# Tuning a minibinder against a vesicle coat protein

The target is a putative vesicle coat complex AP-1/AP-2/AP-4 protein from Pezizomycotina, possibly a single domain: MSSGGGDAKLFARGKVAELRQELNSGGKKDKNYSAKKIALKKIVANMTMSNNDMIALFPDIIDCMNLPSLEIKKMCFLFLVNYSRMKPEIALKALPILVNVR

The starting design is a 77-residue minibinder: SLEEEAAEGFAETFGSPETFEVISIALDELAKRHPDDEEILELIDEIEDLMVEYLQEGGEDEEIARQIRRKLRKLLQ

Modelled complex:
């Protein structure tokens, strides 16, 4: 468990878990992927404010890559570009998936 | 709407600038990890040359994009 309330690690874990839940909260009837777009905008915003903990969402980002929405694809690519620049290992992990992006 | 226009115009292209930047970073890292593998390094050079050609041609030549994708699959085997 976390060491105590108010710690930066506890806050960061709570934010990632909150955003993961929000990213996955939309139903199949959401044709415009509104929940995912809102969550992804928040994820990108946290990433640009130098929140390095958003990298934990990499698997969830990969699950969004093939959705038929260019806006979603662009936000996923912003995530990938940013963390790939910081940690090229991320680019290597993404490469097999990018080869099959439509 | 914007989503409909974006899906119509960009959904089928793998050669977007963002995608190519991630691919370029990945290829550089792969080359670092295999500095003495001439086959991998030559294939990477071929892919990077095609990526440059694709962008110089305006980013719309689907035959070049298909060649890049094929060579990337070969590299990942």
């Amino acid at each position: 468990m976390s060491s105590g309330g108010g710690d930066a690690k506890l806050f960061a874990r709570g934010k990632v878990a909150e955003l993961r839940q929000e990213l996955n909260s939309g139903g199949k009837k959401d044709k415009n992927y509104s929940a995912k777009k809102i969550a992804l905008k928040k994820i990108v915003a946290n990433m640009t404010m130098s929140n390095n903990d958003m990298i934990a969402l990499f698997p969830d980002i990969i699950d969004c890559m093939n959705l038929p929405s260019l806006e979603i694809k662009k936000m996923c690519f912003l995530f990938l570009v940013n963390y790939s620049r910081m940690k090229p290992e991320i680019a290597l992990k993404a490469l097999p998936i990018l080869v099959n992006v439509r | 709407s914007l989503e409909e226009e974006a899906a119509e115009g960009f959904a089928e292209t793998f050669g977007s600038p963002e995608t190519f930047e991630v691919i370029s970073i990945a290829l550089d890292e792969l080359a670092k990890r295999h500095p003495d593998d001439e086959e991998i390094l030559e294939l990477i050079d071929e892919i990077e040359d095609l990526m440059v050609e694709y962008l110089q041609e305006g980013g719309e030549d689907e035959e070049i994009a298909r060649q890049i994708r094929r060579k990337l699959r070969k590299l990942l085997q």

The target site is helical and largely hydrophobic, running from Phe77 and Val81 through Ala91, Leu92 and Leu95 to Val99, with polar contacts at Arg85 and Asn100. The binder initially covers it with helices 2 and 4. Every structure here is predicted, and every outcome is inferred from those structures rather than measured.

Each mutant is made from the best design so far and compared with it. Only mutants with a stronger modelled interaction are carried forward.

## 1. Glu21→His

Glu21, on binder helix 2, forms a salt bridge with target Arg85. With histidine, the modelled interaction gets weaker. His21 only grazes target Val81 and Arg85, probably because a mostly neutral ring cannot replace the carboxylate's attraction to arginine.

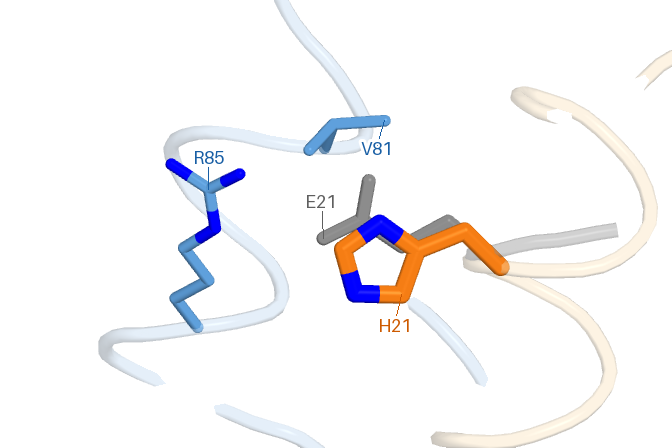
Glu21→His, with the old side chain gray, the new one orange, and target Val81 and Arg85 blue. Each close-up shows one of several predicted models, with close polar atoms joined by dashes; some don't hold up in repeat predictions, and the text doesn't count them.

## 2. Ala26→Ile

Ala26, also on helix 2, rests against target Ala91 and Leu95. The mutation weakens the modelled interaction. Ile26 additionally reaches target Leu92, but binder Val22 loses target Ala91 and Leu98, and binder Ile23 loses target Leu95. The extra bulk may prop the helices apart.

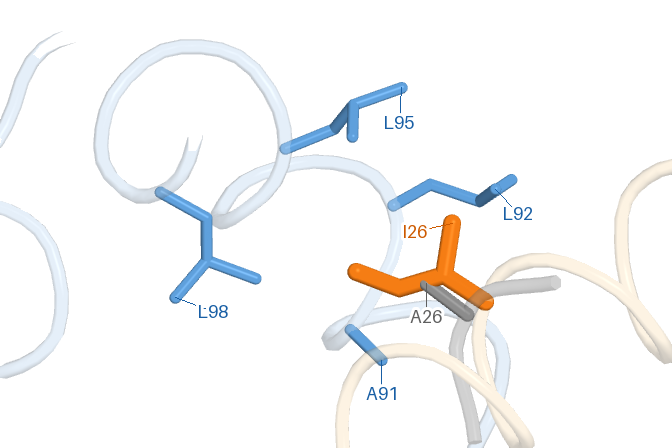
Ala26→Ile beside target Ala91, Leu92, Leu95 and Leu98.

## 3. Arg69→Phe

From helix 4, Arg69 lies against target Val99 and hydrogen-bonds to the backbone of Val99 and Val101. The modelled interaction comes out weaker. Phe69 still touches Val99, but its ring cannot donate those hydrogen bonds, and binder Arg73 loses its bond to target Asn100. These polar losses are the likely cost.

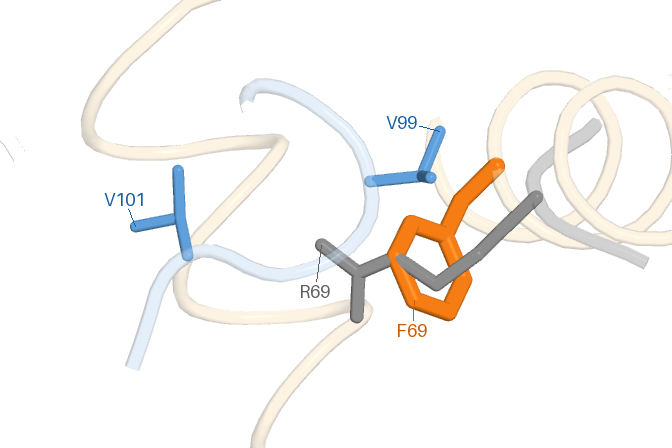
Arg69→Phe with target Val99 and Val101.

## 4. Val22→Ile and Glu63→Ala

Val22, on helix 2, sits among target Leu80, Val81, Ala91 and Leu98, while Glu63, on helix 4, has no consistent target contact. Together the mutations strengthen the modelled interaction, and both are kept. Ile22 has the same partners, and Ala63 has none. An extra carbon may fill the hydrophobic pocket better, but neither mutation is tested alone, so neither can take the credit.

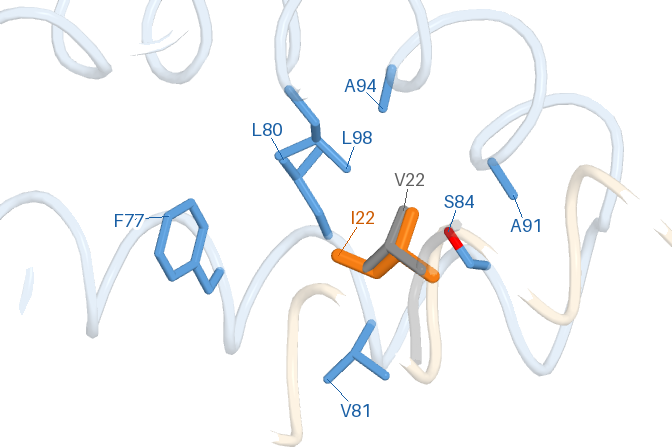
Val22→Ile amid target residues including Leu80, Val81, Ala91 and Leu98.

## 5. Thr19→Val

Thr19, on helix 2, leans on target Phe77. The modelled interaction gets stronger, and Val19 joins the best design so far. It keeps the Phe77 contact, although binder Thr13 loses its own. Valine resembles threonine with a methyl replacing the hydroxyl, which plausibly suits an aromatic neighbor better.

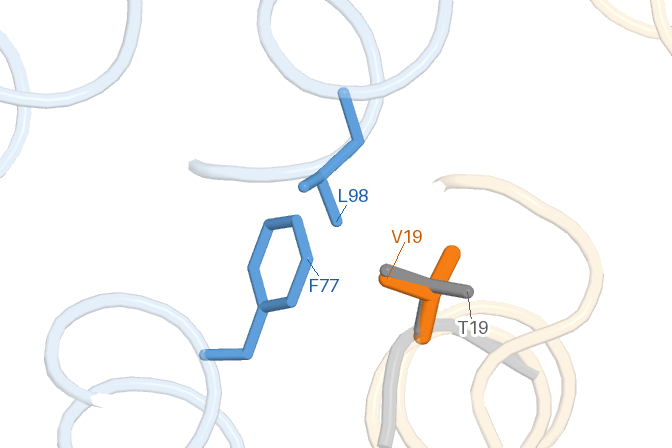
Thr19→Val near target Phe77 and Leu98.

## 6. Leu72→Phe

Leu72, on helix 4, contacts target Leu95 and Val99. Phenylalanine gives a weaker modelled interaction. It touches the same pair, but binder Arg73 loses its contact with target Val99 and its hydrogen bond to Asn100. The larger ring may disturb the neighboring fit.

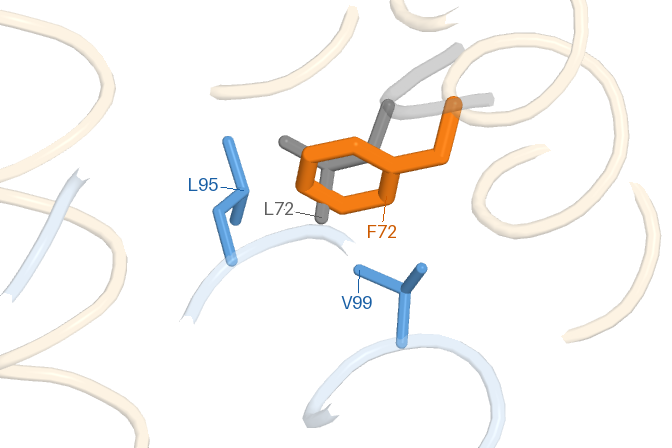
Leu72→Phe opposite target Leu95 and Val99.

## 7. Ile47→Ala

Ile47 lies on helix 3 and makes no lasting contact with the target. The modelled interaction strengthens, so Ala47 is carried forward. It too stays off the target, yet binder helix 1 gains contacts: Leu2 and Glu5 with target Arg102, and Ala6 with target Asn100. Binder Arg73 loses its hydrogen bond to Asn100. A smaller side chain may let the binder's helices settle differently, affecting the interface indirectly.

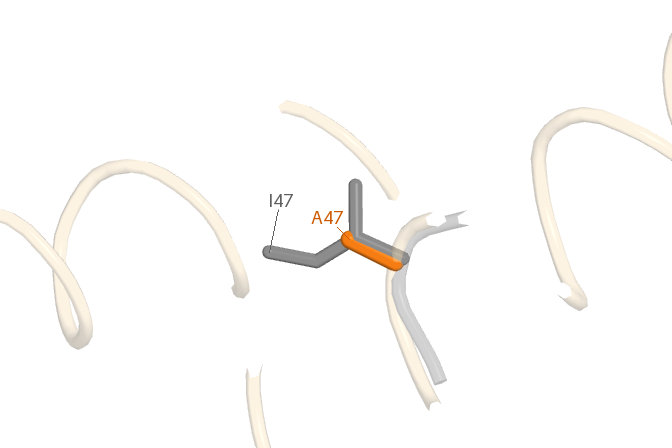
Ile47→Ala, with no target residue near enough to draw.

## 8. Ala6→Val

Ala6, on helix 1, now touches target Asn100. Valine leaves the modelled interaction weaker. Val6 has no stable partner, binder Leu2 and Glu5 lose target Arg102, and binder Phe10 loses target Val99. The branched side chain may not fit here, and gains elsewhere, such as binder Thr13 meeting target Lys73, apparently do not compensate.

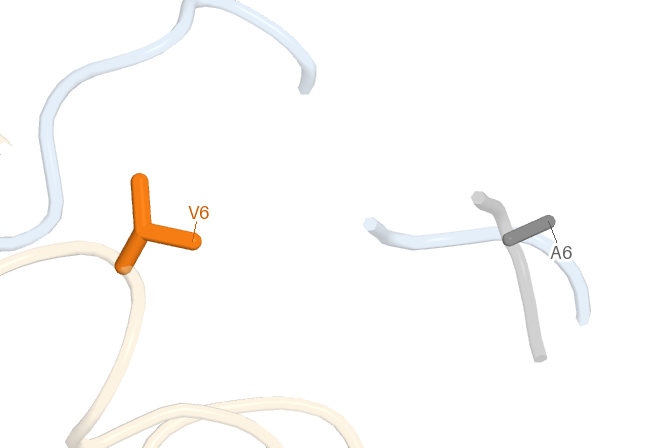
Ala6→Val, with the old binder overlaid on the new pose and no target residue close enough to show.

## 9. Arg33→Tyr

Arg33, on helix 2, lies against target Leu92. The modelled interaction weakens in this mutant. Tyr33 retains Leu92, so local contacts do not explain the result. Farther away, binder Phe14 gains target Val99, among other additions, but the start of helix 1 loses target Asn100 and Arg102, which may matter more.

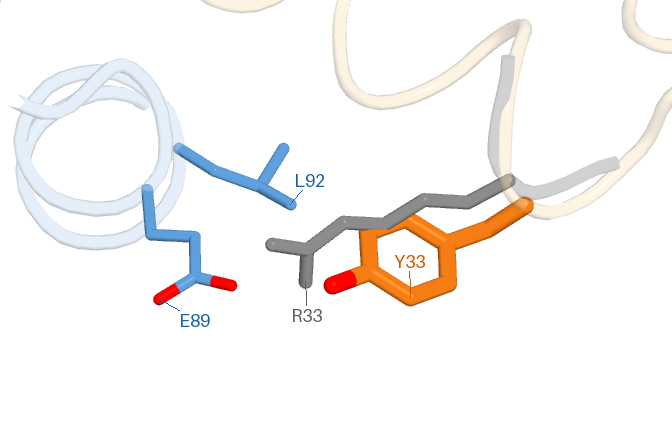
Arg33→Tyr beside target Glu89 and Leu92.

## 10. Leu72→Ile

Leu72, against target Leu95 and Val99, is exchanged for its isomer. The result is a weaker modelled interaction. Ile72 keeps both partners, while helix 1 trades target Asn100 and Arg102 for target Leu70, Lys73 and Leu98. Since phenylalanine also falls short, leucine's shape seems to matter beyond its hydrophobicity.

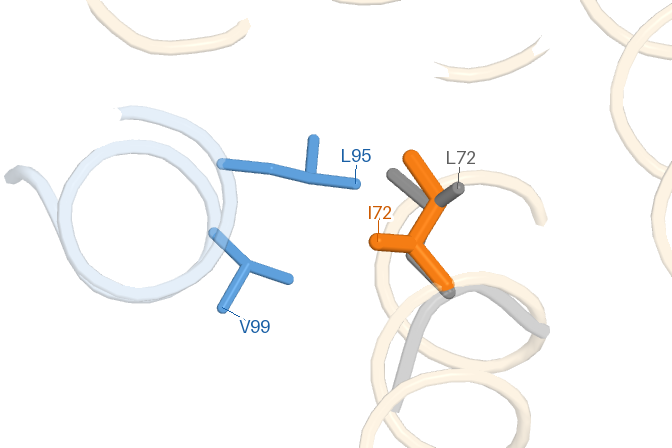
Leu72→Ile with target Leu95 and Val99.

## 11. Ala6→Ser and Arg33→Tyr

Ala6 touches target Asn100, and Arg33 touches target Leu92. Changing both makes the modelled interaction weaker. Tyr33 holds Leu92, but Ser6 has no steady partner, and binder Leu2 and Glu5 lose target Arg102. Tyr33 is unfavorable alone, so serine's share is uncertain.

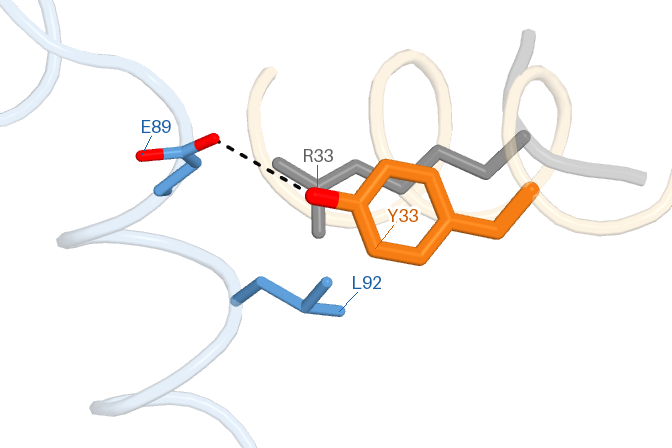
Arg33→Tyr in the double mutant, with target Glu89 and Leu92.

## 12. Phe10→Trp

Phe10, on helix 1, rests on target Val99. The modelled interaction is essentially unchanged, and Phe10 stays. Trp10 keeps Val99, while binder Ser16 replaces Thr13 against target Phe77, and binder Val19 and Arg69 add packing. The position appears to tolerate a larger ring without benefiting from it.

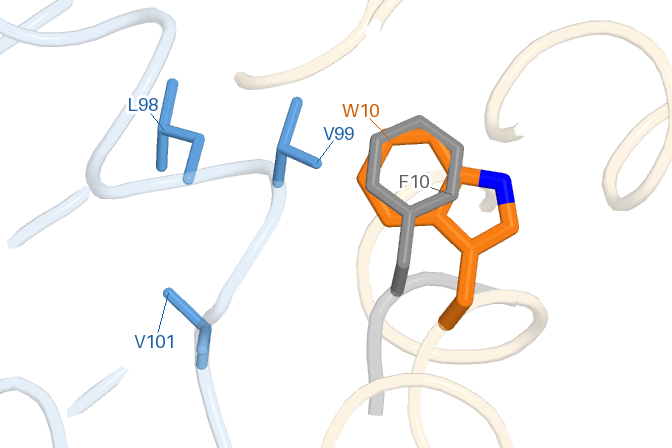
Phe10→Trp near target Leu98, Val99 and Val101.

## 13. Glu21→Ser

In the best design so far, Glu21 lies along target Val81 and Arg85 and forms a salt bridge with the latter. Serine weakens the modelled interaction. Short and uncharged, it scarcely reaches either residue, which again suggests that the salt bridge matters. Helix 1 also loses target Asn100 and Arg102.

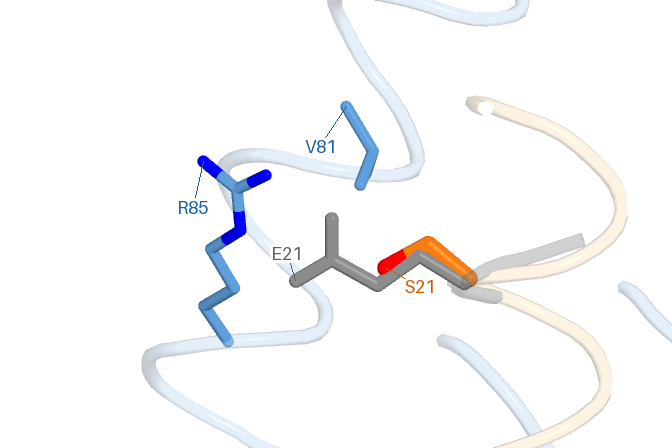
Glu21→Ser facing target Val81 and Arg85.

## 14. Ala6→Gln and Glu29→Asp

Ala6 meets target Asn100, while Glu29, on helix 2, spans target Pro88 and Leu92. With this pair, the modelled interaction gets weaker. Gln6 finds no consistent partner, the shorter Asp29 keeps only Pro88, and helix 1 loses target Arg102 while gaining target Leu70 and Lys73. Either mutation could be responsible.

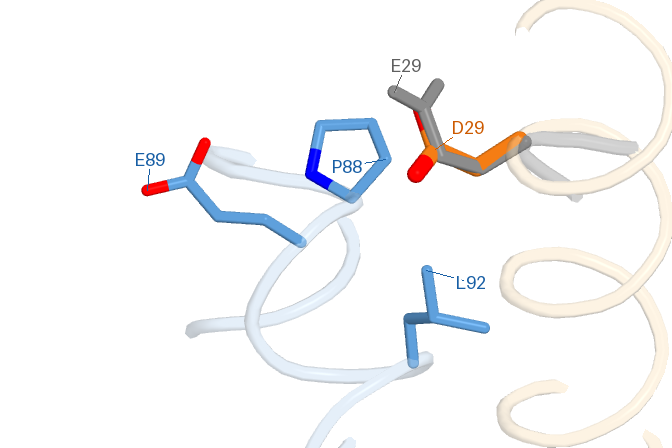
Glu29→Asp alongside target Pro88, Glu89 and Leu92.

## 15. Ile22→Gln and Arg73→Tyr

Ile22 nestles among target Leu80, Val81, Ala91 and Leu98, and Arg73, on helix 4, touches target Val99. The modelled interaction becomes far weaker. The binder shifts position, Gln22 retains only Val81, Tyr73 merely brushes target Val99 and Asn100, and helix 1 loses target Asn100 and Arg102. A polar amide in a hydrophobic pocket is a plausible cause, though the two mutations' effects cannot be separated.

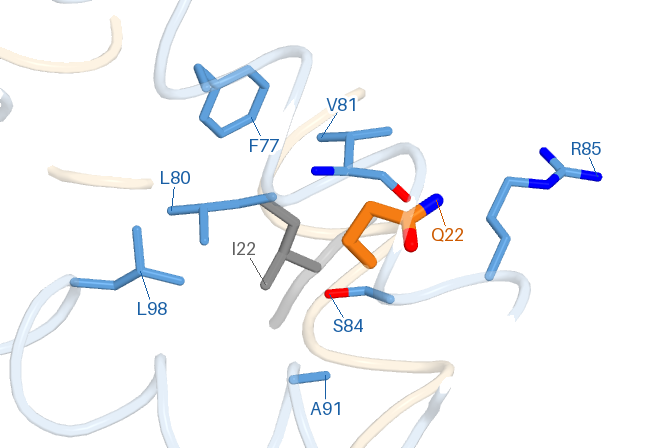
Ile22→Gln with target residues including Leu80, Val81, Ala91 and Leu98.

## 16. Glu21→Lys

This mutation reverses the charge of Glu21, which touches target Val81 and pairs with Arg85. A weaker modelled interaction follows. Lys21 hardly contacts either, and helix 1 again loses target Asn100 and Arg102. Repulsion may contribute, but the missing salt bridge is what histidine, serine and lysine share.

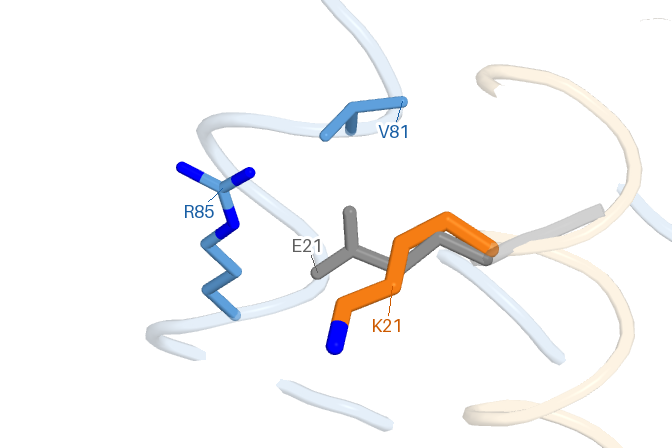
Glu21→Lys next to target Val81 and Arg85.

## What this target wants from a binder

The best design overall is mutant 7: SLEEEAAEGFAETFGSPEVFEIISIALDELAKRHPDDEEILELIDEAEDLMVEYLQEGGEDEAIARQIRRKLRKLLQ

It carries Thr19→Val, Val22→Ile, Ile47→Ala and Glu63→Ala. Its modelled interaction is far stronger than the starting design's, and its interface is confidently predicted.

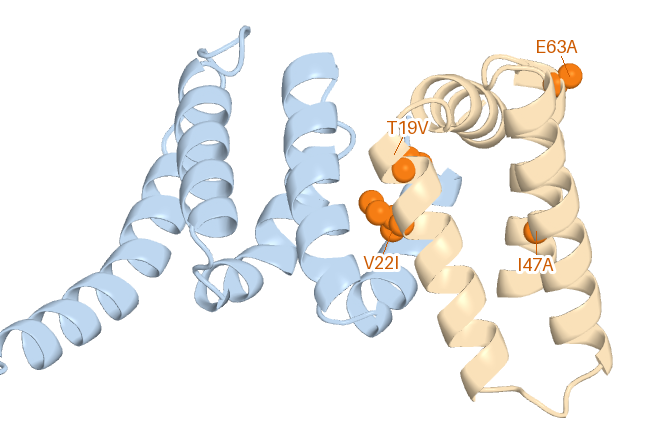
The final complex, with the target pale blue, the binder pale orange, and side chains changed from the start as orange spheres.

The predictions favor a closely fitted hydrophobic face on binder helix 2: valine at 19 against target Phe77, an aliphatic residue such as isoleucine at 22 in the pocket around target Leu80 and Leu98, and a small alanine at 26 against target Ala91 and Leu95. On helix 4, they favor leucine at 72 against target Leu95 and Val99.

Around this core, they favor glutamate at binder position 21 for target Arg85, and a hydrogen-bond donor, arginine, at 69 for target Asn100 and the Val99 backbone. Arginine fares better than tyrosine at binder position 33. Alanines at binder positions 6 and 47 accompany helix 1's contacts with target Asn100 and Arg102. Those contacts look fragile, since even distant mutations remove them.

The predictions argue against removing the negative charge at binder position 21, enlarging 6 or 26, giving up the hydrogen bonds at 69, reshaping 72 and, less certainly, making 22 polar.